User: The site on this DUF4156 domain-containing protein from Neisseria mixes charged side chains, many of them arginines and lysines, with exposed nonpolar patches. How does a minibinder cover such a surface when burying charge costs so much?

The target is: MKYTLLTITGAFFLLSACSSHTYIKTGKPEDIAQIKHICIIPNSKSTPATYHQNLAASLSAKGISSETVTLGDSRLYTPECKYNLRYHSTGNTKQIKKIAVLIRTPQYEVRRVKYTIKNSNDTIDQQTDAVVNLLLAH

The 63-residue starting binder is: MSDEELKEELFEEVRRPFNLIIDEVYEKTGGFDSDDDDMYRLAQAIYDEQEKLLRRIERIFSQ

Folding the sequences together gives this model.
């Protein structure tokens, strides 16, 4: 009897479901597995103003410690902050609309991700986890 | 000071100004949100110049 009709119908729904735009540029992917600590540089132009806390929480959930470091701090060019993260976000405390993130070292970029979020019921934490997963994929 | 210690000191003196410039590029242009290709090309050019200078220092010490 008939599972064939359901299979065809399911395929049509999946093709029409989502329109998010993801941009990923990877400079040196072999570093990603070695990241244990990230120095986050807060961005005062980003919304919500507390977004660095969402990033830190998502990183912590993946076993990566982080700390906040002010732009221009000499620690950014030392081994303690070998991996620094900068970001630009637009949104509010409930949801992000756009996020760009970059991890770099003094000598090279590791990865950058730009993610535009459309038609999402996800919370800001779920959106942040999705972005961090793309940033840390290896 | 040993040659290795001098080389490392020169590496640090090269890295510092290049990375201050890279940081300013990202800050002045609003980061990497506006035009990723232009920002990527500029940052890569600055990283490339840093690498060239570090390699020249290494060659001097390898004689």
């Amino acid at each position: 009897m008939k599972y064939t009709l359901l299979t065809i119908t399911g395929a049509f729904f999946l093709l029409s479901a989502c329109s998010s735009h993801t941009y990923i540029k990877t400079g040196k992917p072999e570093d990603i597995a070695q990241i244990k600590h990230i120095c986050i540089i807060p961005n005062s132009k980003s919304t919500p103003a507390t977004y660095h806390q969402n990033l830190a929480a998502s990183l912590s959930a993946k076993g990566i410690s982080s700390e906040t470091v002010t732009l221009g701090d000499s620690r950014l060019y030392t081994p303690e902050c070998k991996y620094n993260l900068r970001y630009h976000s637009t949104g509010n405390t409930k949801q992000i609309k756009k996020i760009a993130v970059l991890i770099r070292t003094p000598q090279y970029e590791v990865r950058r991700v730009k993610y535009t979020i459309k038609n999402s019921n996800d919370t800001i934490d779920q959106q942040t986890d999705a972005v961090v997963n793309l940033l840390l994929a290896h | 000071m040993s040659d290795e210690e001098l080389k490392e000191e020169l590496f640090e003196e090269v890295r510092r100004p290049f990375n201050l410039i890279i940081d300013e590029v990202y800050e002045k242009t609003g980061g990497f949100d506006s035009d990723d290709d232009d920002m990527y090309r500029l940052a890569q050019a600055i990283y490339d110049e840093q690498e060239k200078l570090l390699r020249r220092i290494e060659r001097i010490f390898s004689q």

Model: It uses two helices and the loop between them. On helix 1, binder Asp23 pairs with target Arg86 and Arg104. In the loop, binder Phe32 lies against the target's strands, and on helix 2, binder Tyr47 meets the target's turn around Pro106. All structures and outcomes here are computed rather than measured, each effect coming from a comparison of predicted interfaces. Each mutant is judged against the best design so far, called the template.

User: What does E9K do?

Model: It is predicted to be harmless, leaving things about level, so the template stays. Neither glutamate nor lysine at this helix 1 position keeps a lasting contact with the target, which probably explains why reversing the charge matters so little.

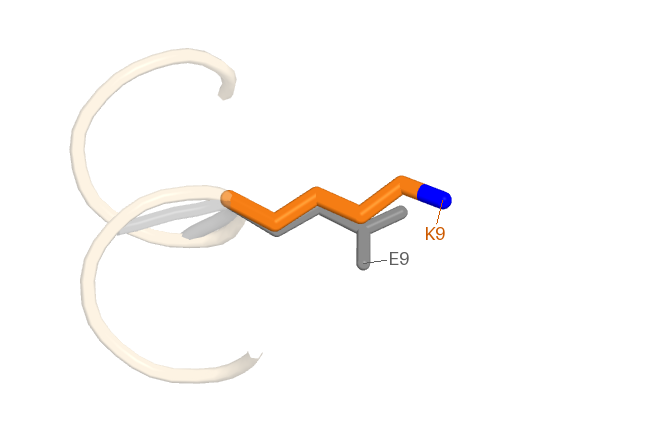
E9K is shown with the old binder laid onto the new pose, the old side chain gray and the new orange; target residues, blue in close-ups, are too distant to appear. Throughout, dashed lines are the polar contacts of just the one model drawn; the text goes by what most predictions agree on, which may be fewer bonds.

User: What about D23M?

Model: This is predicted to be very harmful. Besides its salt bridges, binder Asp23 rests against target Leu71 and Tyr77 and hydrogen-bonds to that tyrosine. With methionine, the binder cannot be placed reliably. The target's arginines likely need a negative partner, which a neutral thioether cannot provide.

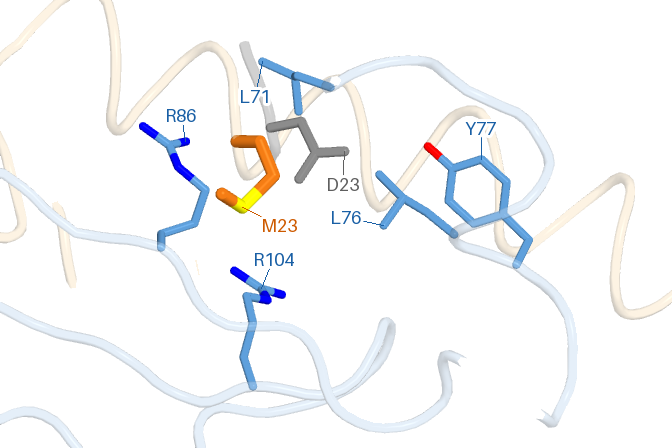
D23M is shown with target Leu71, Tyr77, Arg86 and Arg104.

User: And E12I+D23E+E51N?

Model: The combination is predicted to be helpful and becomes the template. The binder's Glu12 and Glu51 have no stable partners on the target, whereas Ile12 lies against target Tyr77 and Thr78, and Asn51 hydrogen-bonds to the side chain and backbone of target Gln107. Binder Glu23 keeps the arginine salt bridges but gives up the bond to target Tyr77. Extending the interface while preserving the charge pairing may explain the gain, though no single mutation can be credited.

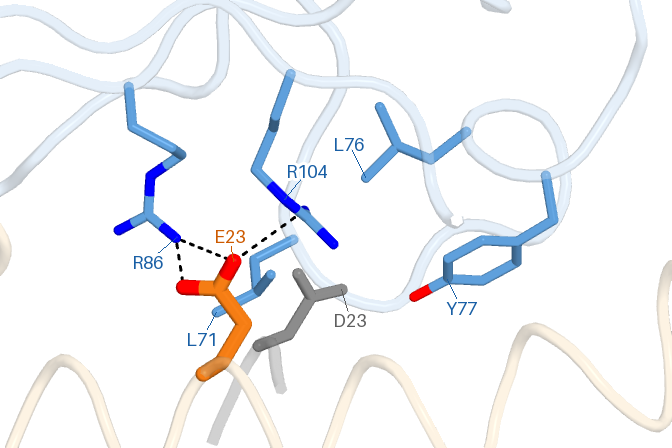
D23E is shown beside target Leu71, Tyr77, Arg86 and Arg104.

User: How does R15K+I22A+Y47W fare?

Model: It is predicted to be severely harmful, and no dependable binding arrangement emerges. In the template, binder Arg15 hydrogen-bonds to target Gln107 and the Tyr77 backbone, while binder Ile22 only grazes target Arg104. Binder Tyr47 bonds to that arginine and covers target Pro106 through Glu109. Lysine may not reproduce arginine's spread of hydrogen bonds, and tryptophan may fit the turn poorly, but the effects cannot be separated.

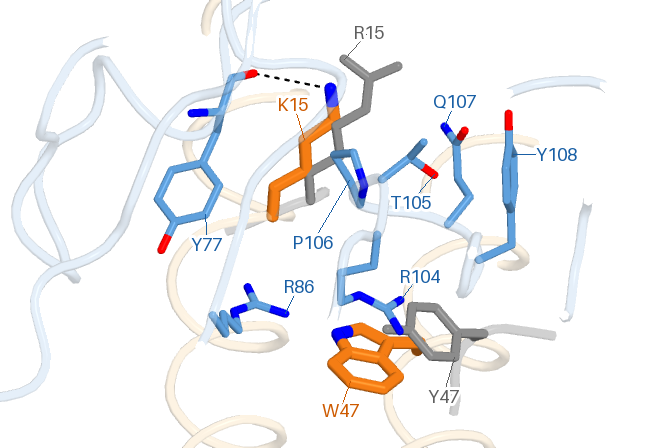
Y47W and R15K are shown with target Tyr77, Arg104, Pro106, Gln107 and Tyr108.

User: What happens with R15K+D33P+D35E?

Model: This mutant is predicted to be very harmful, leaving the binder's position uncertain. Along with Arg15, it alters the binder's loop, where Asp33 hydrogen-bonds to target His88 and, through its backbone, to target Lys114. Binder Asp35 forms a salt bridge with the same lysine. Proline lacks a backbone NH and restricts the chain, so a distorted loop is one possible cause.

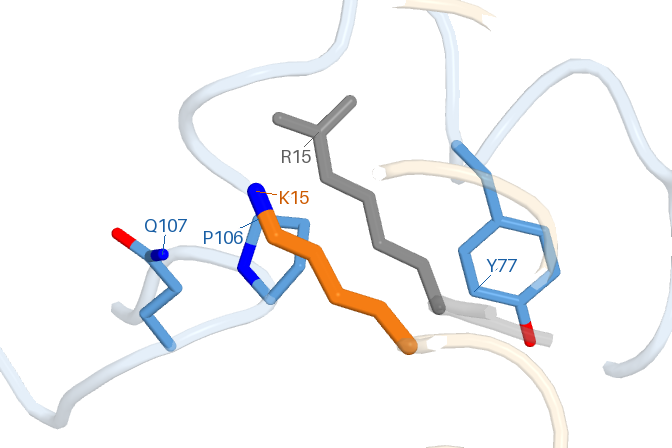
R15K is shown near target Tyr77, Pro106 and Gln107.

User: And D33P+Q50S?

Model: The pair is predicted to be highly harmful, with no trustworthy model of the complex. Proline removes the binder carboxylate that bonds to target His88. On helix 2, binder Gln50 hydrogen-bonds to the backbone of target Pro106, and serine is probably too short to do so. Either change could be responsible.

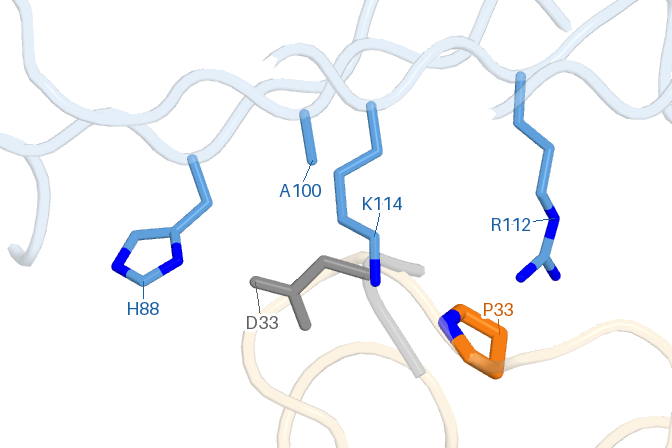
D33P is laid onto the earlier design's pose, beside target His88, Ala100, Arg112 and Lys114.

User: What about I12H+F32H+Y47L?

Model: It is predicted to be very harmful, and the binder finds no convincing placement. The template's Phe32 sits among target Arg86, Tyr87, Ala100, Val101 and Leu102, and its Ile12 covers target Tyr77 and Thr78. Histidine is more polar than either, while leucine removes the binder's ring from the target's turn. Poorer packing across all these regions is a plausible explanation.

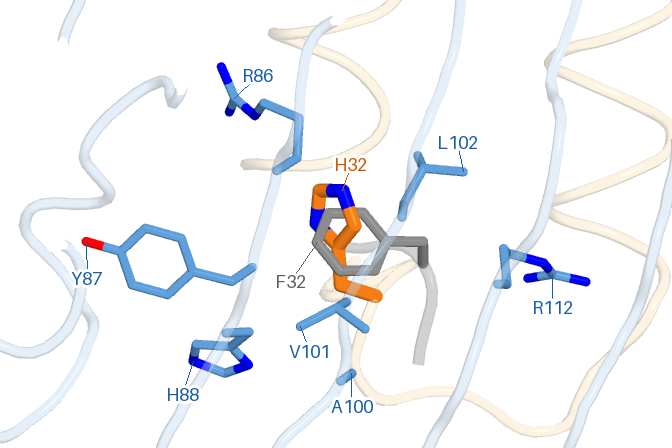
F32H is shown with target Arg86, Tyr87, Ala100, Val101 and Leu102.

User: What does L20N+E27Y do?

Model: Together they are predicted to be strongly harmful. Binder position 20 only skims the target with either side chain. Binder Glu27, however, has a salt bridge to target Lys45, which tyrosine trades for contact with target Asn43. The binder shifts, and its Asn19 loses a hydrogen bond to target Arg104. The charge pair may help hold helix 1 in position.

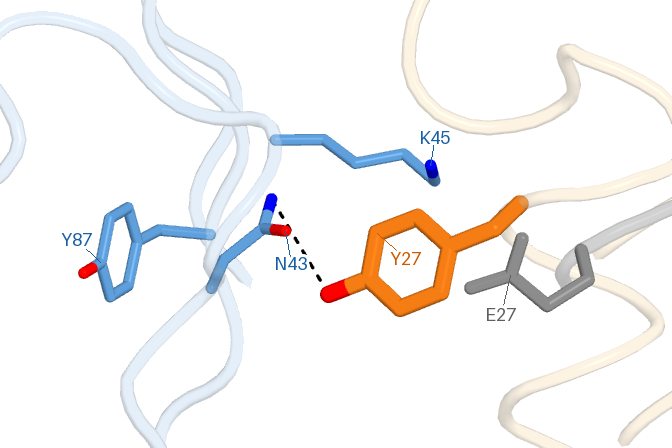
E27Y is shown beside target Asn43, Lys45 and Tyr87.

User: And A43V?

Model: This mutation is predicted to be helpful and is carried forward. Neither alanine nor valine at this helix 2 position touches the target consistently, so direct contacts do not explain the result. Elsewhere, binder Arg16 now meets target Ser74, and binder Tyr40 gains a hydrogen bond to target Arg112 as binder Phe32 loses its backbone bond to it. Valine might subtly adjust how the helix sits.

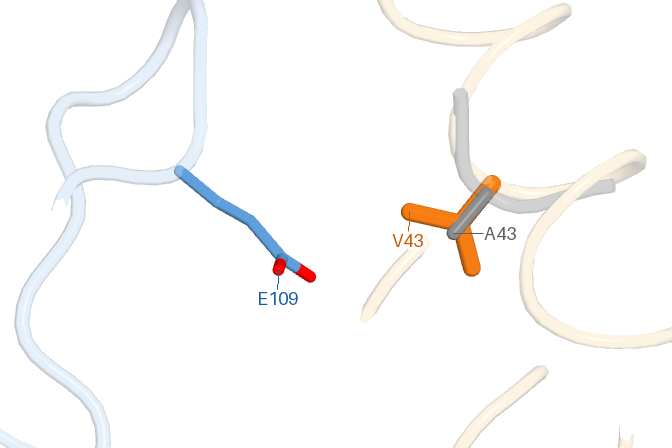
A43V is shown with target Glu109.

User: How about Y40E+V43K?

Model: That is predicted to be very harmful. Binder Tyr40 both leans on and bonds to target Arg112. Its replacement, Glu40, forms salt bridges with target Lys25 and Arg112 but lies near target Glu109. Binder Lys43 pairs with that glutamate but lies near target Arg112. On such a mixed patch, repulsion and the cost of shedding water probably outweigh the new salt bridges.

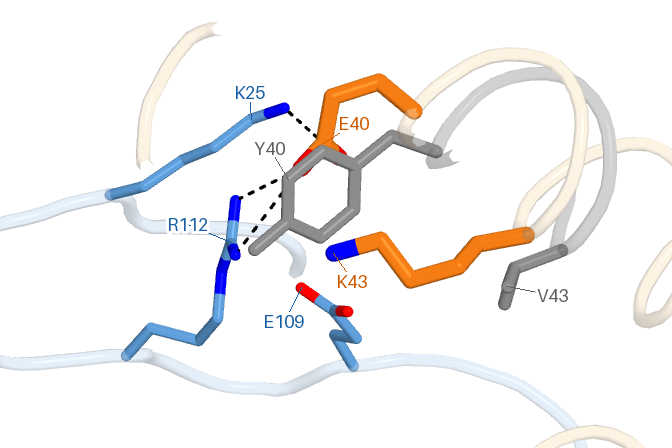
Y40E and V43K are shown among target Lys25, Glu109 and Arg112.

User: What happens with E23D+Y47F?

Model: The mutant is predicted to be helpful and takes over as the template. Binder Asp23 keeps the salt bridges to target Arg86 and Arg104 with a shorter side chain. Binder Phe47 loses the hydroxyl bond to target Arg104, but now rests against that arginine and Glu109 as well as Pro106 through Tyr108. Binder Tyr26 picks up a hydrogen bond to the same arginine, perhaps making the lost hydroxyl dispensable. The credit belongs to the pair.

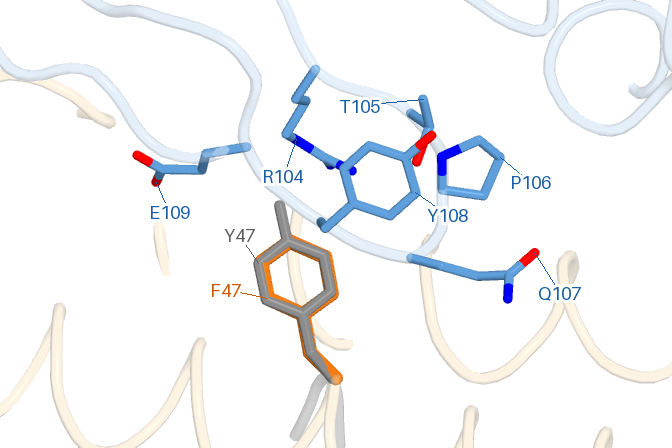
Y47F is shown against target Arg104 through Glu109.

User: And I22Q+F47Y+L54Q?

Model: This set is predicted to be severely harmful. Binder Gln22 gains hydrogen bonds to target Arg104 and Glu109, but the binder moves. Its Tyr47 only brushes target Glu109, and its Gln54 scarcely reaches target Gln107, which the leucine lies against. The new polar bonds apparently fail to repay the packing lost along helix 2.

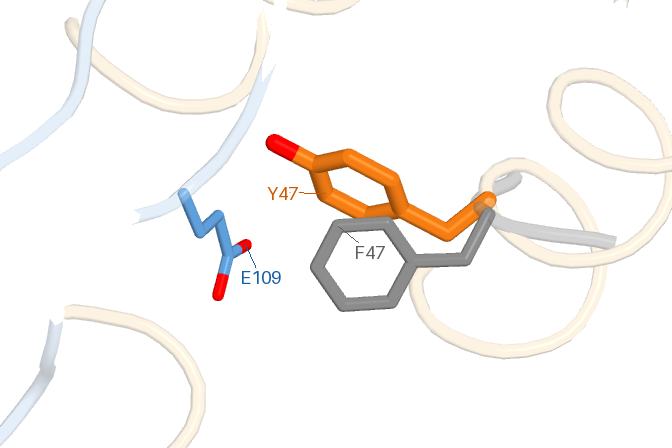
F47Y is shown near target Glu109, with the old binder laid onto the new pose.

User: What about I12W+F32W+F47Y?

Model: It is predicted to be harmful. Binder Trp12 spreads farther, onto target Pro79, Lys82 and Pro106, while Trp32 meets the same partners as the binder's phenylalanine. Binder Tyr47 bonds to target Arg104 again, but binder Arg15 loses its hold on target Tyr77. Larger rings may displace useful neighbours, although the restored hydroxyl could also contribute.

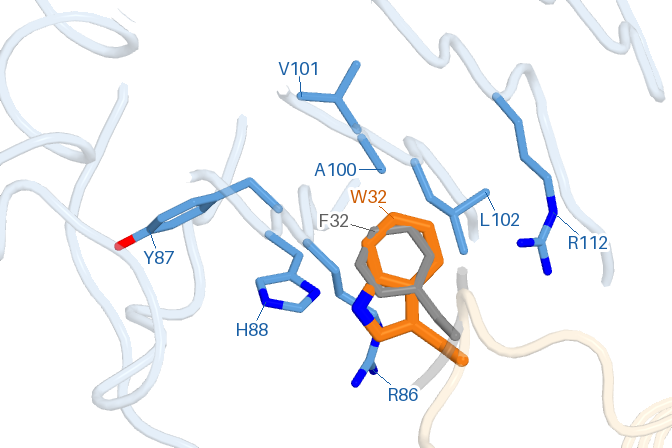
F32W is shown with target Arg86, Tyr87, Ala100, Val101 and Leu102.

User: How does D33P+D35E+F47Y fare?

Model: These mutations are predicted to be harmful. Binder Pro33 makes a backbone bond to target Arg112 in place of the aspartate's contacts with target His88, Ala100 and Lys114. Binder Glu35 pairs with target Lys25 instead of Lys114. Binder Tyr47 bonds to target Arg104, while binder Asp23 loses its salt bridge there. Proline can therefore be accommodated, but the rearranged contacts seem a poorer match.

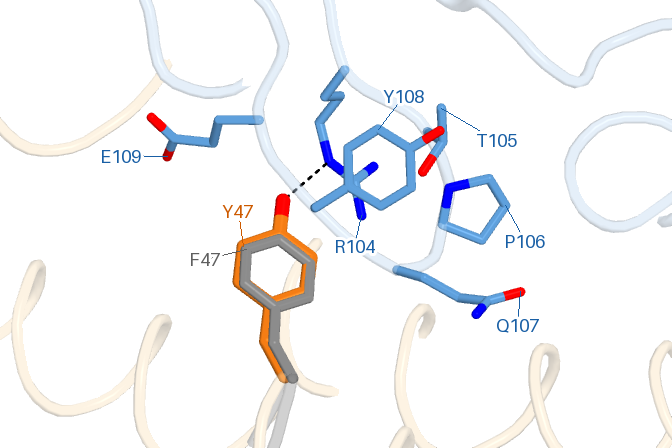
F47Y is shown beside target Arg104 through Glu109.

User: And F32H+F47W?

Model: This pairing is predicted to be very harmful. Binder Trp47 keeps the phenylalanine's partners and adds a hydrogen bond to the backbone of target Pro106. Binder His32 retains target Tyr87 and Leu102 but loses Arg86, Ala100 and Val101. That suggests a smaller, polar ring covers this largely nonpolar patch poorly, though the tryptophan may share the blame.

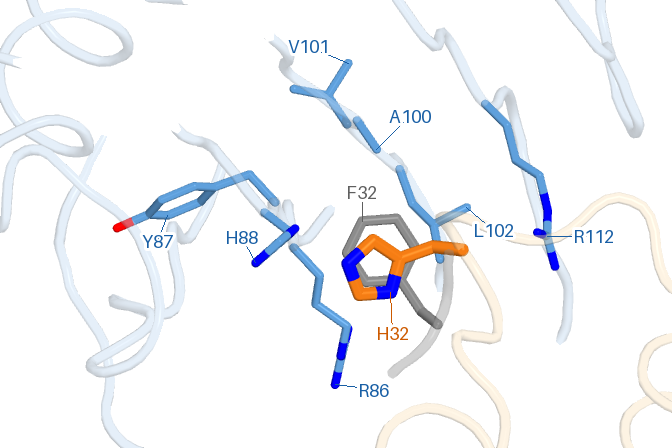
F32H is shown near target Arg86, Tyr87, Ala100, Val101 and Leu102.

User: What does D33M+N51Q do?

Model: It is predicted to be highly harmful. Binder Met33 preserves the packing and the backbone bond to target Lys114, but loses the hydrogen bond to target His88. Binder Gln51 still bonds to the side chain of target Gln107, but no longer to its backbone. Short polar side chains may suit both positions, though their separate contributions are unknown.

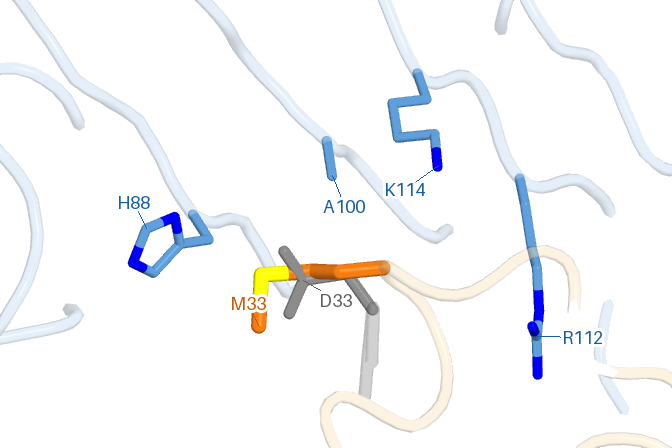
D33M is shown with target His88, Ala100, Arg112 and Lys114.

User: What about D23G?

Model: Glycine is predicted to be very harmful here. The binder loses its salt bridges from this position to target Arg86 and Arg104, along with the packing against Leu71, and its Ile12 and Arg15 lose contacts too. Since methionine also fares badly, while aspartate and glutamate both appear in improved designs, the negative charge is probably what matters.

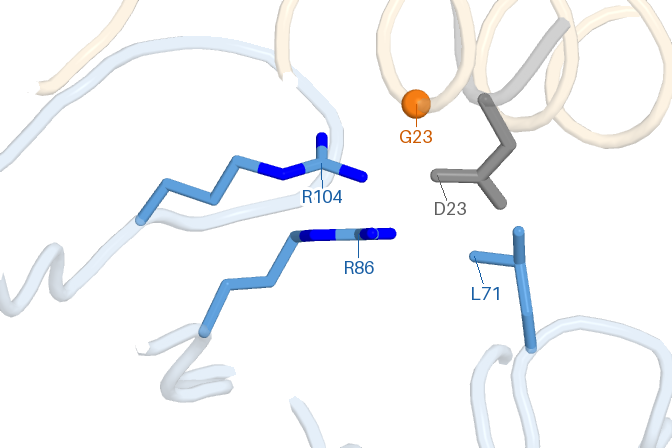
D23G is shown beside target Leu71, Arg86 and Arg104.

User: Which design comes out best overall?

Model: The best carries E12I+A43V+Y47F+E51N, with binder position 23 back at aspartate. It is predicted to be far better than the start, and its interface is modelled with confidence.

Its sequence is: MSDEELKEELFIEVRRPFNLIIDEVYEKTGGFDSDDDDMYRLVQAIFDEQNKLLRRIERIFSQ

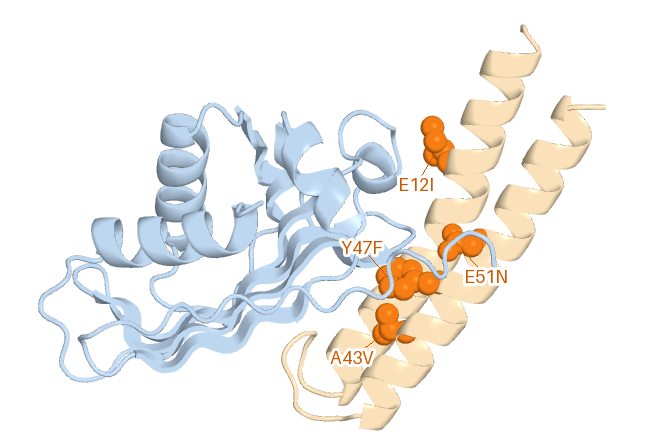
The whole final complex is shown with the target pale blue, the binder pale orange and the side chains that differ from the start as orange spheres.

User: So what does this target want from a binder?

Model: The predictions most clearly favor a carboxylate at binder position 23, facing target Arg86 and Arg104. Valine at binder position 43 is also favored on its own, apparently indirectly.

The other preferences come from combined mutations. For packing, they point to binder Ile12 on target Tyr77 and Thr78, binder Phe32 on the strands around target Leu102, and binder Phe47 on the turn around target Pro106. For polar contacts, they favor binder Arg15 at the target's Tyr77 backbone, binder Glu27 at target Lys45, binder Asp33 at target His88, and binder Gln50 and Asn51 along target Pro106 and Gln107.

The predictions argue against a neutral residue at binder position 23 and, less directly, against proline at 33, histidine at 32, oversized rings at the packing positions, and new charges beside target Glu109 and Arg112.